Engineer: How does the starting design sit on its target, a bacterial DUF7700 domain-containing protein?

Target: MSLSRTFEAGNIWLTVEYRHFGGDEGYDIRVYSRINGNPRQILRFDCFRYQPHYHYDPLGRDERVELAGYGMSDAILWTLKQLTYHLPEMLTQAGYPDVAAGVQPEAVREAVAKLEEHLTAVLGRS

Starting minibinder: MTDAEIRAFYERLLRRAAGEKGQRAQLLRVEVREVREADGPVVVVSVSFKVTDPDGYAIEQRRPPARLEDVEAGRLPPVTVFLGDQVVTITPPR

Co-folded model of the target and the binder:
């Protein structure tokens, strides 16, 4: 049973889910916005145990980046930093400069802080 | 452009983008392919590169294929690299 949580932040929202994929596993963190009224996944961070990586525009032009040498915890921490400090730049790289221009930094900081609290609670349990 | 000229072009771009904080950028792969499109064959270029910081963290990034004619014309979109606390934007020369 996977736990999926959503964190709203103005013109974007974040989701998190633990996923098993192709012999790997870890936290799947996604960034969505509405494009012409429809939800669109613009970024996906696959913070996996063995091959952590992320995607710009995974359902479109898809640009994959490997986080070489990272473990799952390092990939998560790195992802939280990018979302907190560089989200507009990443959205622009994904091909959505209008979404980037609409980012509300304080709302994003609050959503990322809640995401971090959720991840801390889940990783601390067991 | 020959394969050697394409490689030299991308190596120069990556060198220009190398950060003052000790980043290293390496061109990993240049792939030149012919693909079929509605108007006939088109030559595309795919590149992969690695950026490493002084602490040993690295990213390996594969760009989407670009048309060779766009590479030759300087019509490449900028690319931004995120490594640790650093953000570096590679902008092709005009």
């Amino acid at each position: 049973m996977s736990l999926s949580r959503t964190f709203e932040a103005g013109n974007i929202w974040l989701t998190v889910e633990y996923r098993h994929f192709g012999g790997d596993e870890g936290y799947d963190i996604r960034v969505y916005s509405r494009i012409n009224g429809n939800p669109r996944q613009i970024l996906r961070f696959d913070c996996f145990r063995y091959q952590p990586h992320y995607h710009y525009d995974p359902l479109g032009r898809d640009e994959r980046v490997e986080l070489a040498g990272y473990g799952m915890s390092d990939a998560i921490l790195w992802t939280l930093k990018q979302l907190t400090y560089h989200l507009p730049e990443m959205l622009t790289q994904a091909g959505y400069p209008d979404v980037a221009a609409g980012v509300q930094p304080e709302a994003v900081r609050e959503a990322v802080a809640k995401l971090e609290e959720h991840l801390t609670a889940v990783l601390g349990r067991s | 452009m020959t394969d050697a000229e394409i490689r030299a072009f991308y190596e120069r771009l990556l060198r220009r983008a190398a950060g003052e904080k000790g980043q290293r950028a390496q061109l990993l792969r240049v792939e030149v392919r012919e693909v079929r499109e509605a108007d006939g064959p088109v030559v595309v270029v795919s590149v992969s590169f690695k950026v490493t910081d002084p602490d040993g963290y690295a990213i390996e990034q594969r760009r989407p294929p670009a048309r060779l004619e766009d590479v030759e014309a300087g019509r490449l979109p900028p690319v931004t690299v995120f490594l640790g606390d650093q953000v570096v934007t590679i902008t092709p020369p005009r």

Analyst: The binder's third strand pairs with the target's backbone at Glu66 and Ala68. Its fourth strand and following loop meet a helical surface, with binder Phe82 against target Tyr56, His86, Glu89 and Met90. All structures and binding outcomes here are predicted, not measured.

Engineer: True or false: Asp85Pro would boost the binder's predicted affinity.

Analyst: False; it drops sharply, with no reliable pose. Binder Asp85 forms a salt bridge with target Lys81. Proline removes that charge and constrains the loop's backbone, and either could matter.

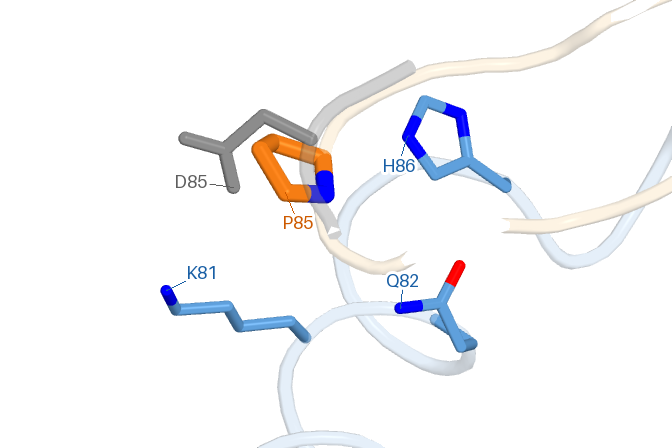
Asp85Pro overlaid on the earlier pose near target Lys81, Gln82 and His86, with the old side chain gray, the new orange and target residues blue. Here and below, any dashes link polar atoms that lie close in one sampled model; a bond that most other predictions lack is treated as absent in the text.

Engineer: Do Val79Ser and Val87His cost us any binding?

Analyst: Yes, predicted binding falls and the pose becomes uncertain. Binder Val79 only grazes target Gln93, while Val87 rests on target His86. Both valines turn polar, so either could be responsible.

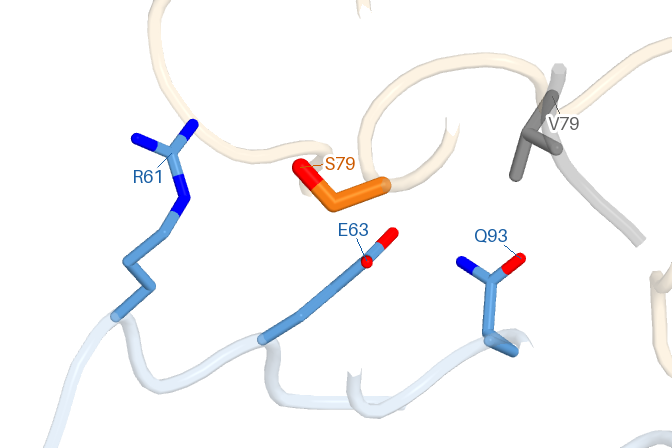
Val79Ser overlaid on the earlier pose near target Arg61, Glu63 and Gln93.

Engineer: In which direction do Glu60Asp and Gln61Ser push binding?

Analyst: Steeply downward in the prediction, without a dependable pose. Binder Glu60 pairs with and packs against target Glu66, while Gln61 hydrogen-bonds to target Glu63 and touches Val65. Shorter side chains may not reach, and aspartate suits strands poorly.

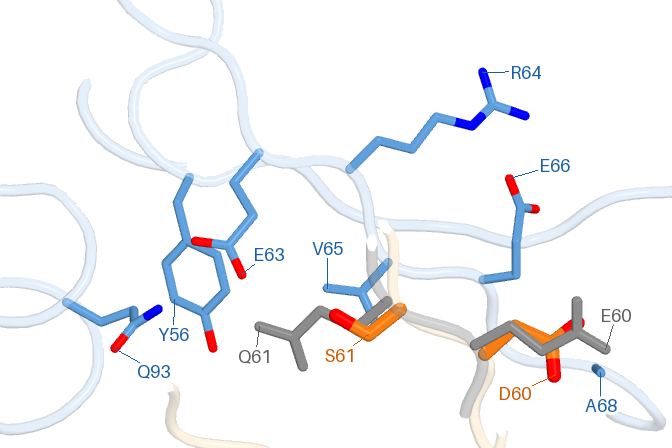
Glu60Asp and Gln61Ser near target Glu63, Val65 and Glu66.

Engineer: What's the verdict on Tyr57Trp with Arg62His?

Analyst: Unfavorable: much weaker predicted binding and no clear placement. Binder Tyr57 lies against target Tyr70 and hydrogen-bonds to Asp74, whereas binder Arg62 is peripheral. Tryptophan is bulkier and lacks the hydroxyl, making it the likelier culprit, though it isn't isolated.

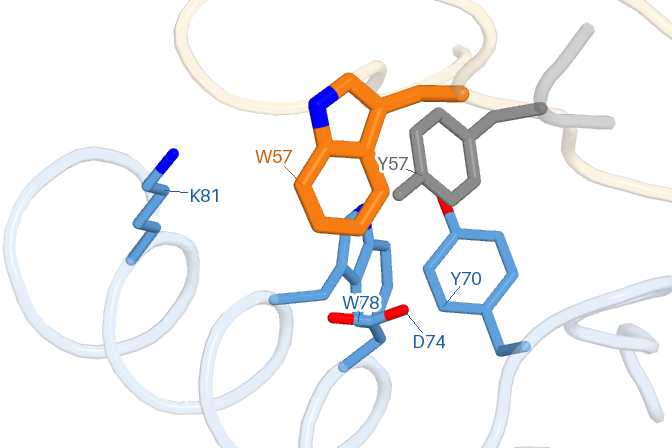
Tyr57Trp near target Tyr70, Asp74 and Trp78.

Engineer: If Ala58Val and Gly84Lys were the only differences from the running best, would binding remain the same?

Analyst: No, it is expected to decrease greatly, and the pose is unresolved. Binder Ala58 and Gly84 make backbone hydrogen bonds with target Ala68 and Gln82, respectively. Larger residues might crowd these close approaches.

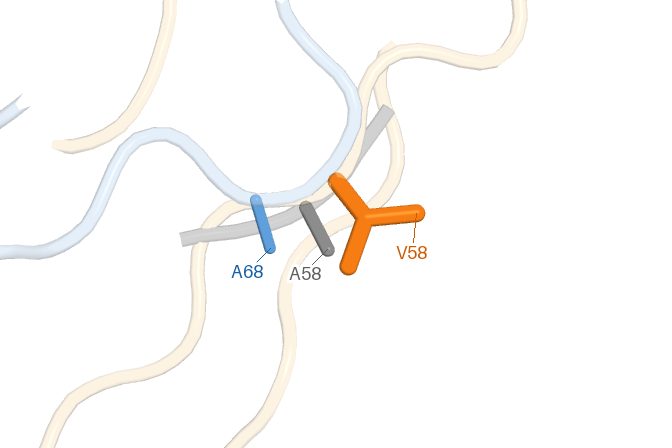
Ala58Val beside target Ala68.

Engineer: True or false: Thr80Ile with Phe82Ser would raise affinity.

Analyst: False; predicted affinity goes down, with no trustworthy pose. Binder Thr80 has a backbone hydrogen bond to target Gln93, which isoleucine could in principle keep. Serine cannot replace the Phe82 ring against target His86 and Met90, so I suspect lost packing.

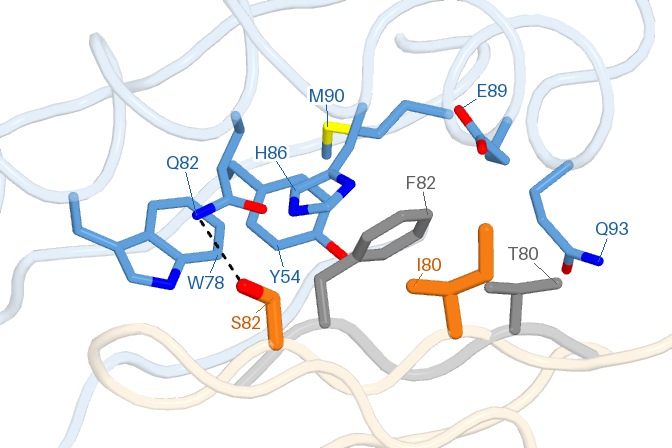
Thr80Ile and Phe82Ser near target His86, Glu89, Met90 and Gln93.

Engineer: Do Arg63Ala and Phe82Tyr cost us anything?

Analyst: Yes, modelled binding weakens and the placement is doubtful. Alanine cannot keep binder Arg63's salt bridge to target Glu63, and tyrosine brings a hydroxyl into the partly nonpolar site around target Met90. Their effects can't be separated.

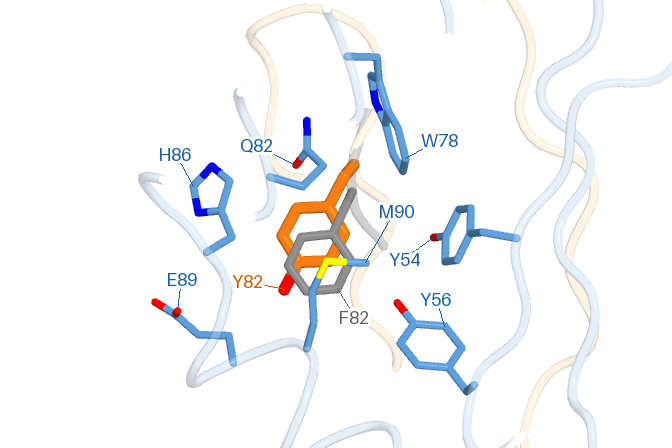
Phe82Tyr near target Tyr56, His86 and Met90.

Engineer: Which way does Phe82Tyr push binding alongside Arg62Glu?

Analyst: Far downward, by prediction, and no pose is convincing. Binder Arg62 only skims target Glu63 and Arg64, but a glutamate there might be repelled by the former, adding to any trouble from the hydroxyl.

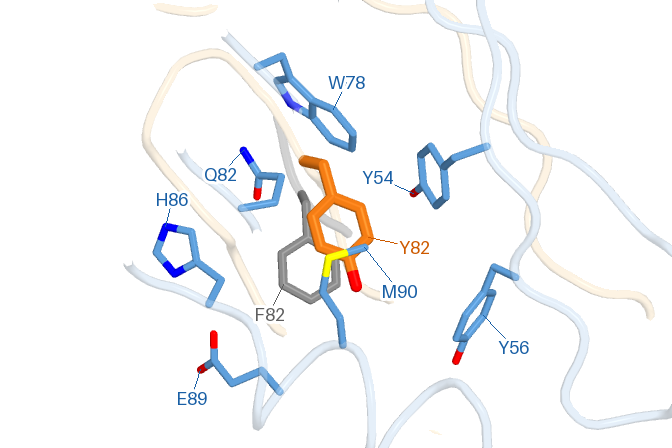
Phe82Tyr near target Tyr54, Trp78 and Met90.

Engineer: And the verdict on Pro64Ala with Phe82Tyr?

Analyst: Unfavorable: far weaker computed binding, again without a firm pose. Binder Pro64 leans on target Glu63 and probably stiffens its own loop. Every pairing with Phe82Tyr so far loses, which suggests the hydroxyl fits badly without proving it.

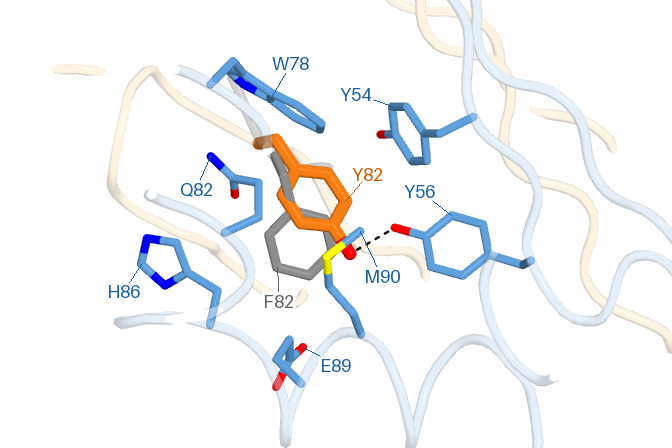
Phe82Tyr near target His86, Glu89 and Met90.

Engineer: With Glu11Leu and Thr80Lys, would binding stay the same?

Analyst: No, it is predicted to increase, and this becomes the running best. Binder Lys80 keeps the backbone hydrogen bond to target Gln93 and adds a salt bridge to Glu89, plausibly through its length and positive charge. Position 11, in the binder's first helix, has no consistent target contact either way, but leucine could still contribute.

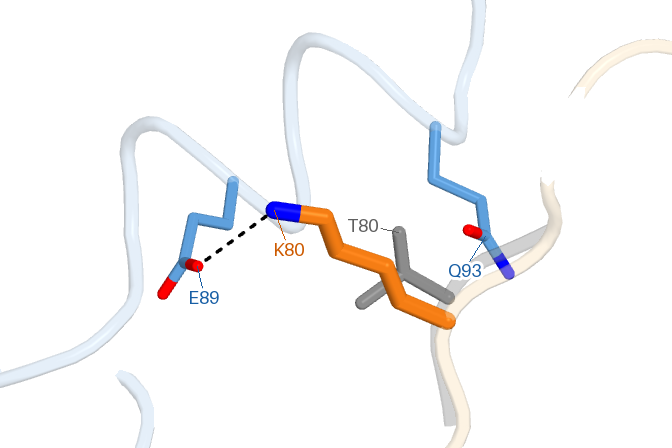
Thr80Lys near target Glu89 and Gln93.

Engineer: True or false: adding Thr52Ser would boost affinity.

Analyst: True, predicted affinity goes up, so it carries forward too. Neither threonine nor serine at this spot in the binder's second strand steadily touches the target, so the contacts don't explain the gain.

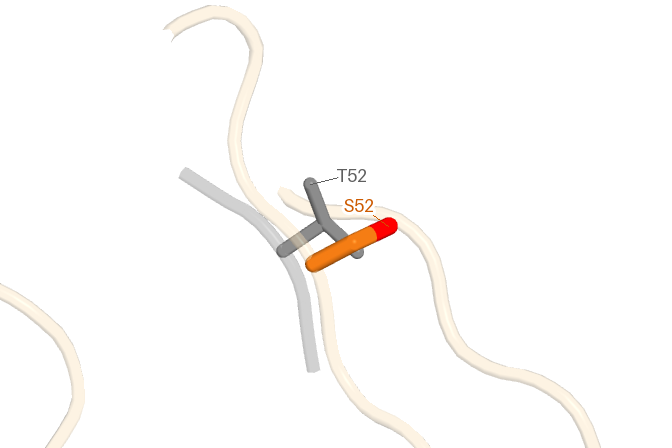
Thr52Ser, with no target residue close enough to draw.

Engineer: Does Val79Ser on its own cost us binding?

Analyst: Yes, a great deal in the prediction. Binder Val79 brushes target Glu63 and Gln93, and serine brushes only Gln93. That seems too little to explain the drop. Valine favors strands and may support the binder's fold, which would also fit the earlier loss involving this substitution.

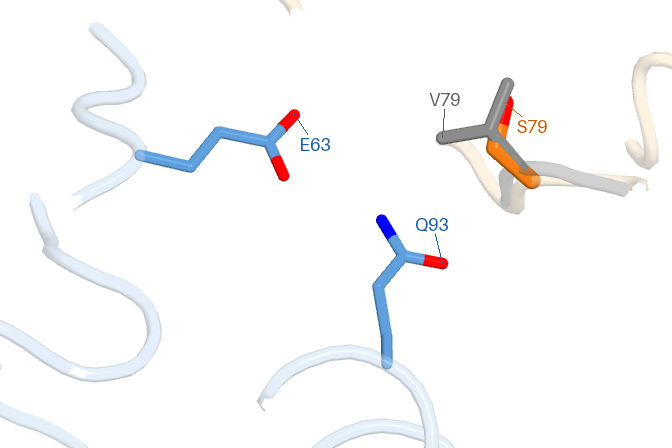
Val79Ser near target Glu63 and Gln93.

Engineer: Where do Ala58Val and Pro64Ser push binding?

Analyst: Sharply downward, as modelled. Binder position 58 loses its backbone pairing with target Ala68, and neighboring Tyr57 comes off target Gly69. Binder Ser64 only just reaches target Glu63, where proline packed. Both rounds with Ala58Val lose heavily, so its branching may disturb the pairing, though it never appears alone.

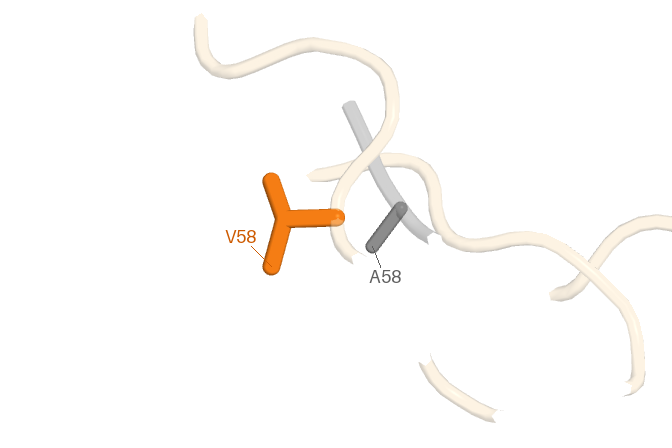
Ala58Val with the old binder overlaid on the new pose and no target residue close enough to draw.

Engineer: What's the verdict on Gly56Glu with Val79Trp?

Analyst: Unfavorable: much weaker expected binding, with no settled pose. Binder Gly56 lightly touches target Ala68 and Gly69, and Val79 lies at the fringe near target Glu63 and Gln93. Both substitutions add bulk, which could crowd the interface or strain the binder.

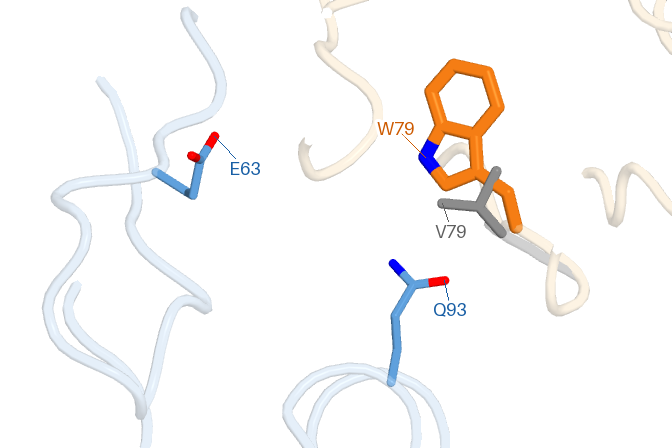
Val79Trp near target Glu63 and Gln93.

Engineer: If Arg63Tyr and Pro65Ala were the only differences from the running best, would binding be unchanged?

Analyst: No, predicted binding increases, and both are kept. Neither new loop residue holds a target contact, and binder Pro65 had none. Target Glu63 loses its salt bridge to binder Arg63, its hydrogen bond to Gln61 and its packing with Pro64. Meanwhile, binder Glu60 gains packing on target Ala68, and Phe82 a backbone hydrogen bond to target Trp78. Perhaps the altered loop lets the strands seat better. The salt bridge, at least, appears dispensable.

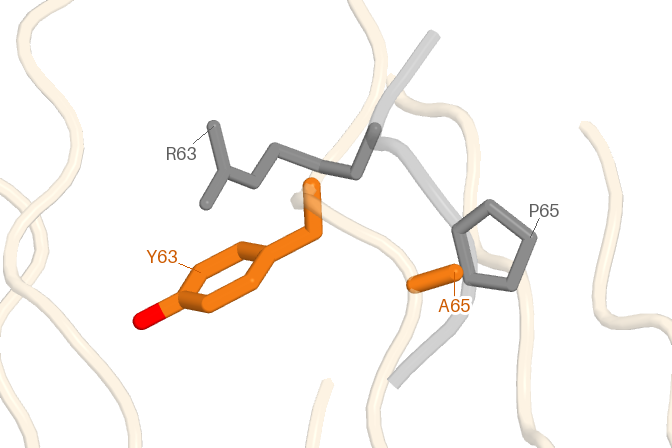
Arg63Tyr and Pro65Ala with the old binder overlaid on the new pose and no target residue close enough to draw.

Engineer: True or false: Tyr57Arg with Val79Ser would improve affinity.

Analyst: False; computed affinity plunges, and no pose is dependable. Binder Tyr57 packs against target Gly69, Tyr70 and Asp74, hydrogen-bonding to the last. Arginine could pair with that aspartate but lacks the ring. Still, Val79Ser, beside target Gln93, loses heavily alone, so arginine's share is unknown.

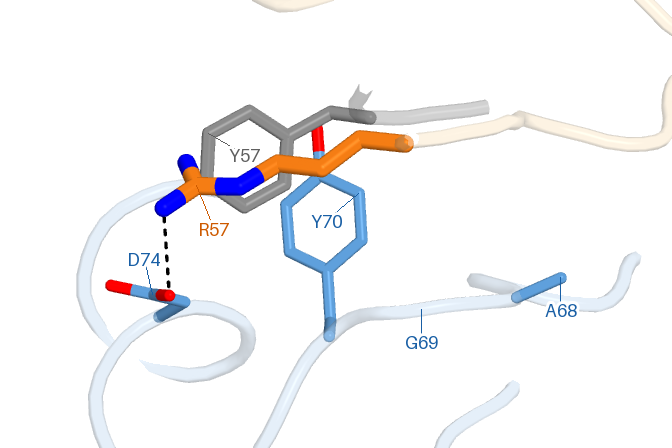
Tyr57Arg near target Gly69, Tyr70 and Asp74.

Engineer: Which design comes out best overall?

Analyst: The one carrying Glu11Leu, Thr52Ser, Arg63Tyr, Pro65Ala and Thr80Lys. It is predicted to bind far better than the start, with a confidently modelled interface.

Final design: MTDAEIRAFYLRLLRRAAGEKGQRAQLLRVEVREVREADGPVVVVSVSFKVSDPDGYAIEQRYPAARLEDVEAGRLPPVKVFLGDQVVTITPPR

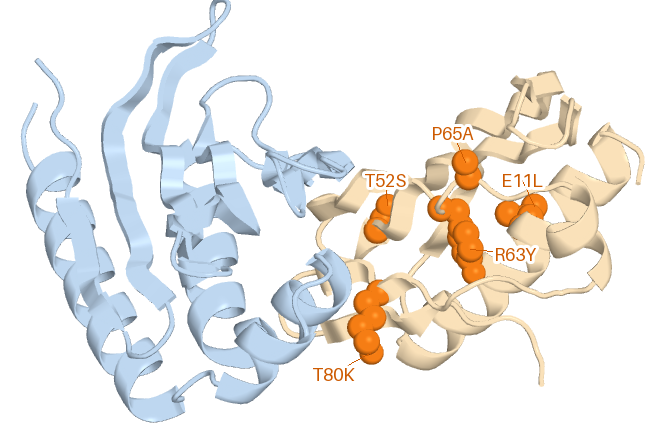
The final complex, with the target pale blue, the binder pale orange and side chains that differ from the start as orange spheres.

Engineer: So what does this target want from a binder?

Analyst: The predictions favor a binder strand paired with target Glu66 and Ala68: small Ala58, longer Glu60, and Ile59 and Gln61 covering target Val65. Binder Tyr57 supplies a ring and hydroxyl for target Tyr70 and Asp74.

On the helical surface, they favor nonpolar binder Phe82 against target His86, Glu89 and Met90, with binder Val87 also on His86 and compact Gly84 beside target Gln82. Opposite charges meet where binder Lys80 reaches target Glu89 and binder Asp85 reaches target Lys81. Polar bonds to target Glu63 appear optional.

The clearest things to avoid are serine at binder position 79 and proline at 85, each predicted to hurt badly alone. Extra bulk at 56, 58 or 84, shorter side chains at 60 and 61, and replacing Tyr57 or Phe82 also look unfavorable, though that evidence comes only from paired substitutions.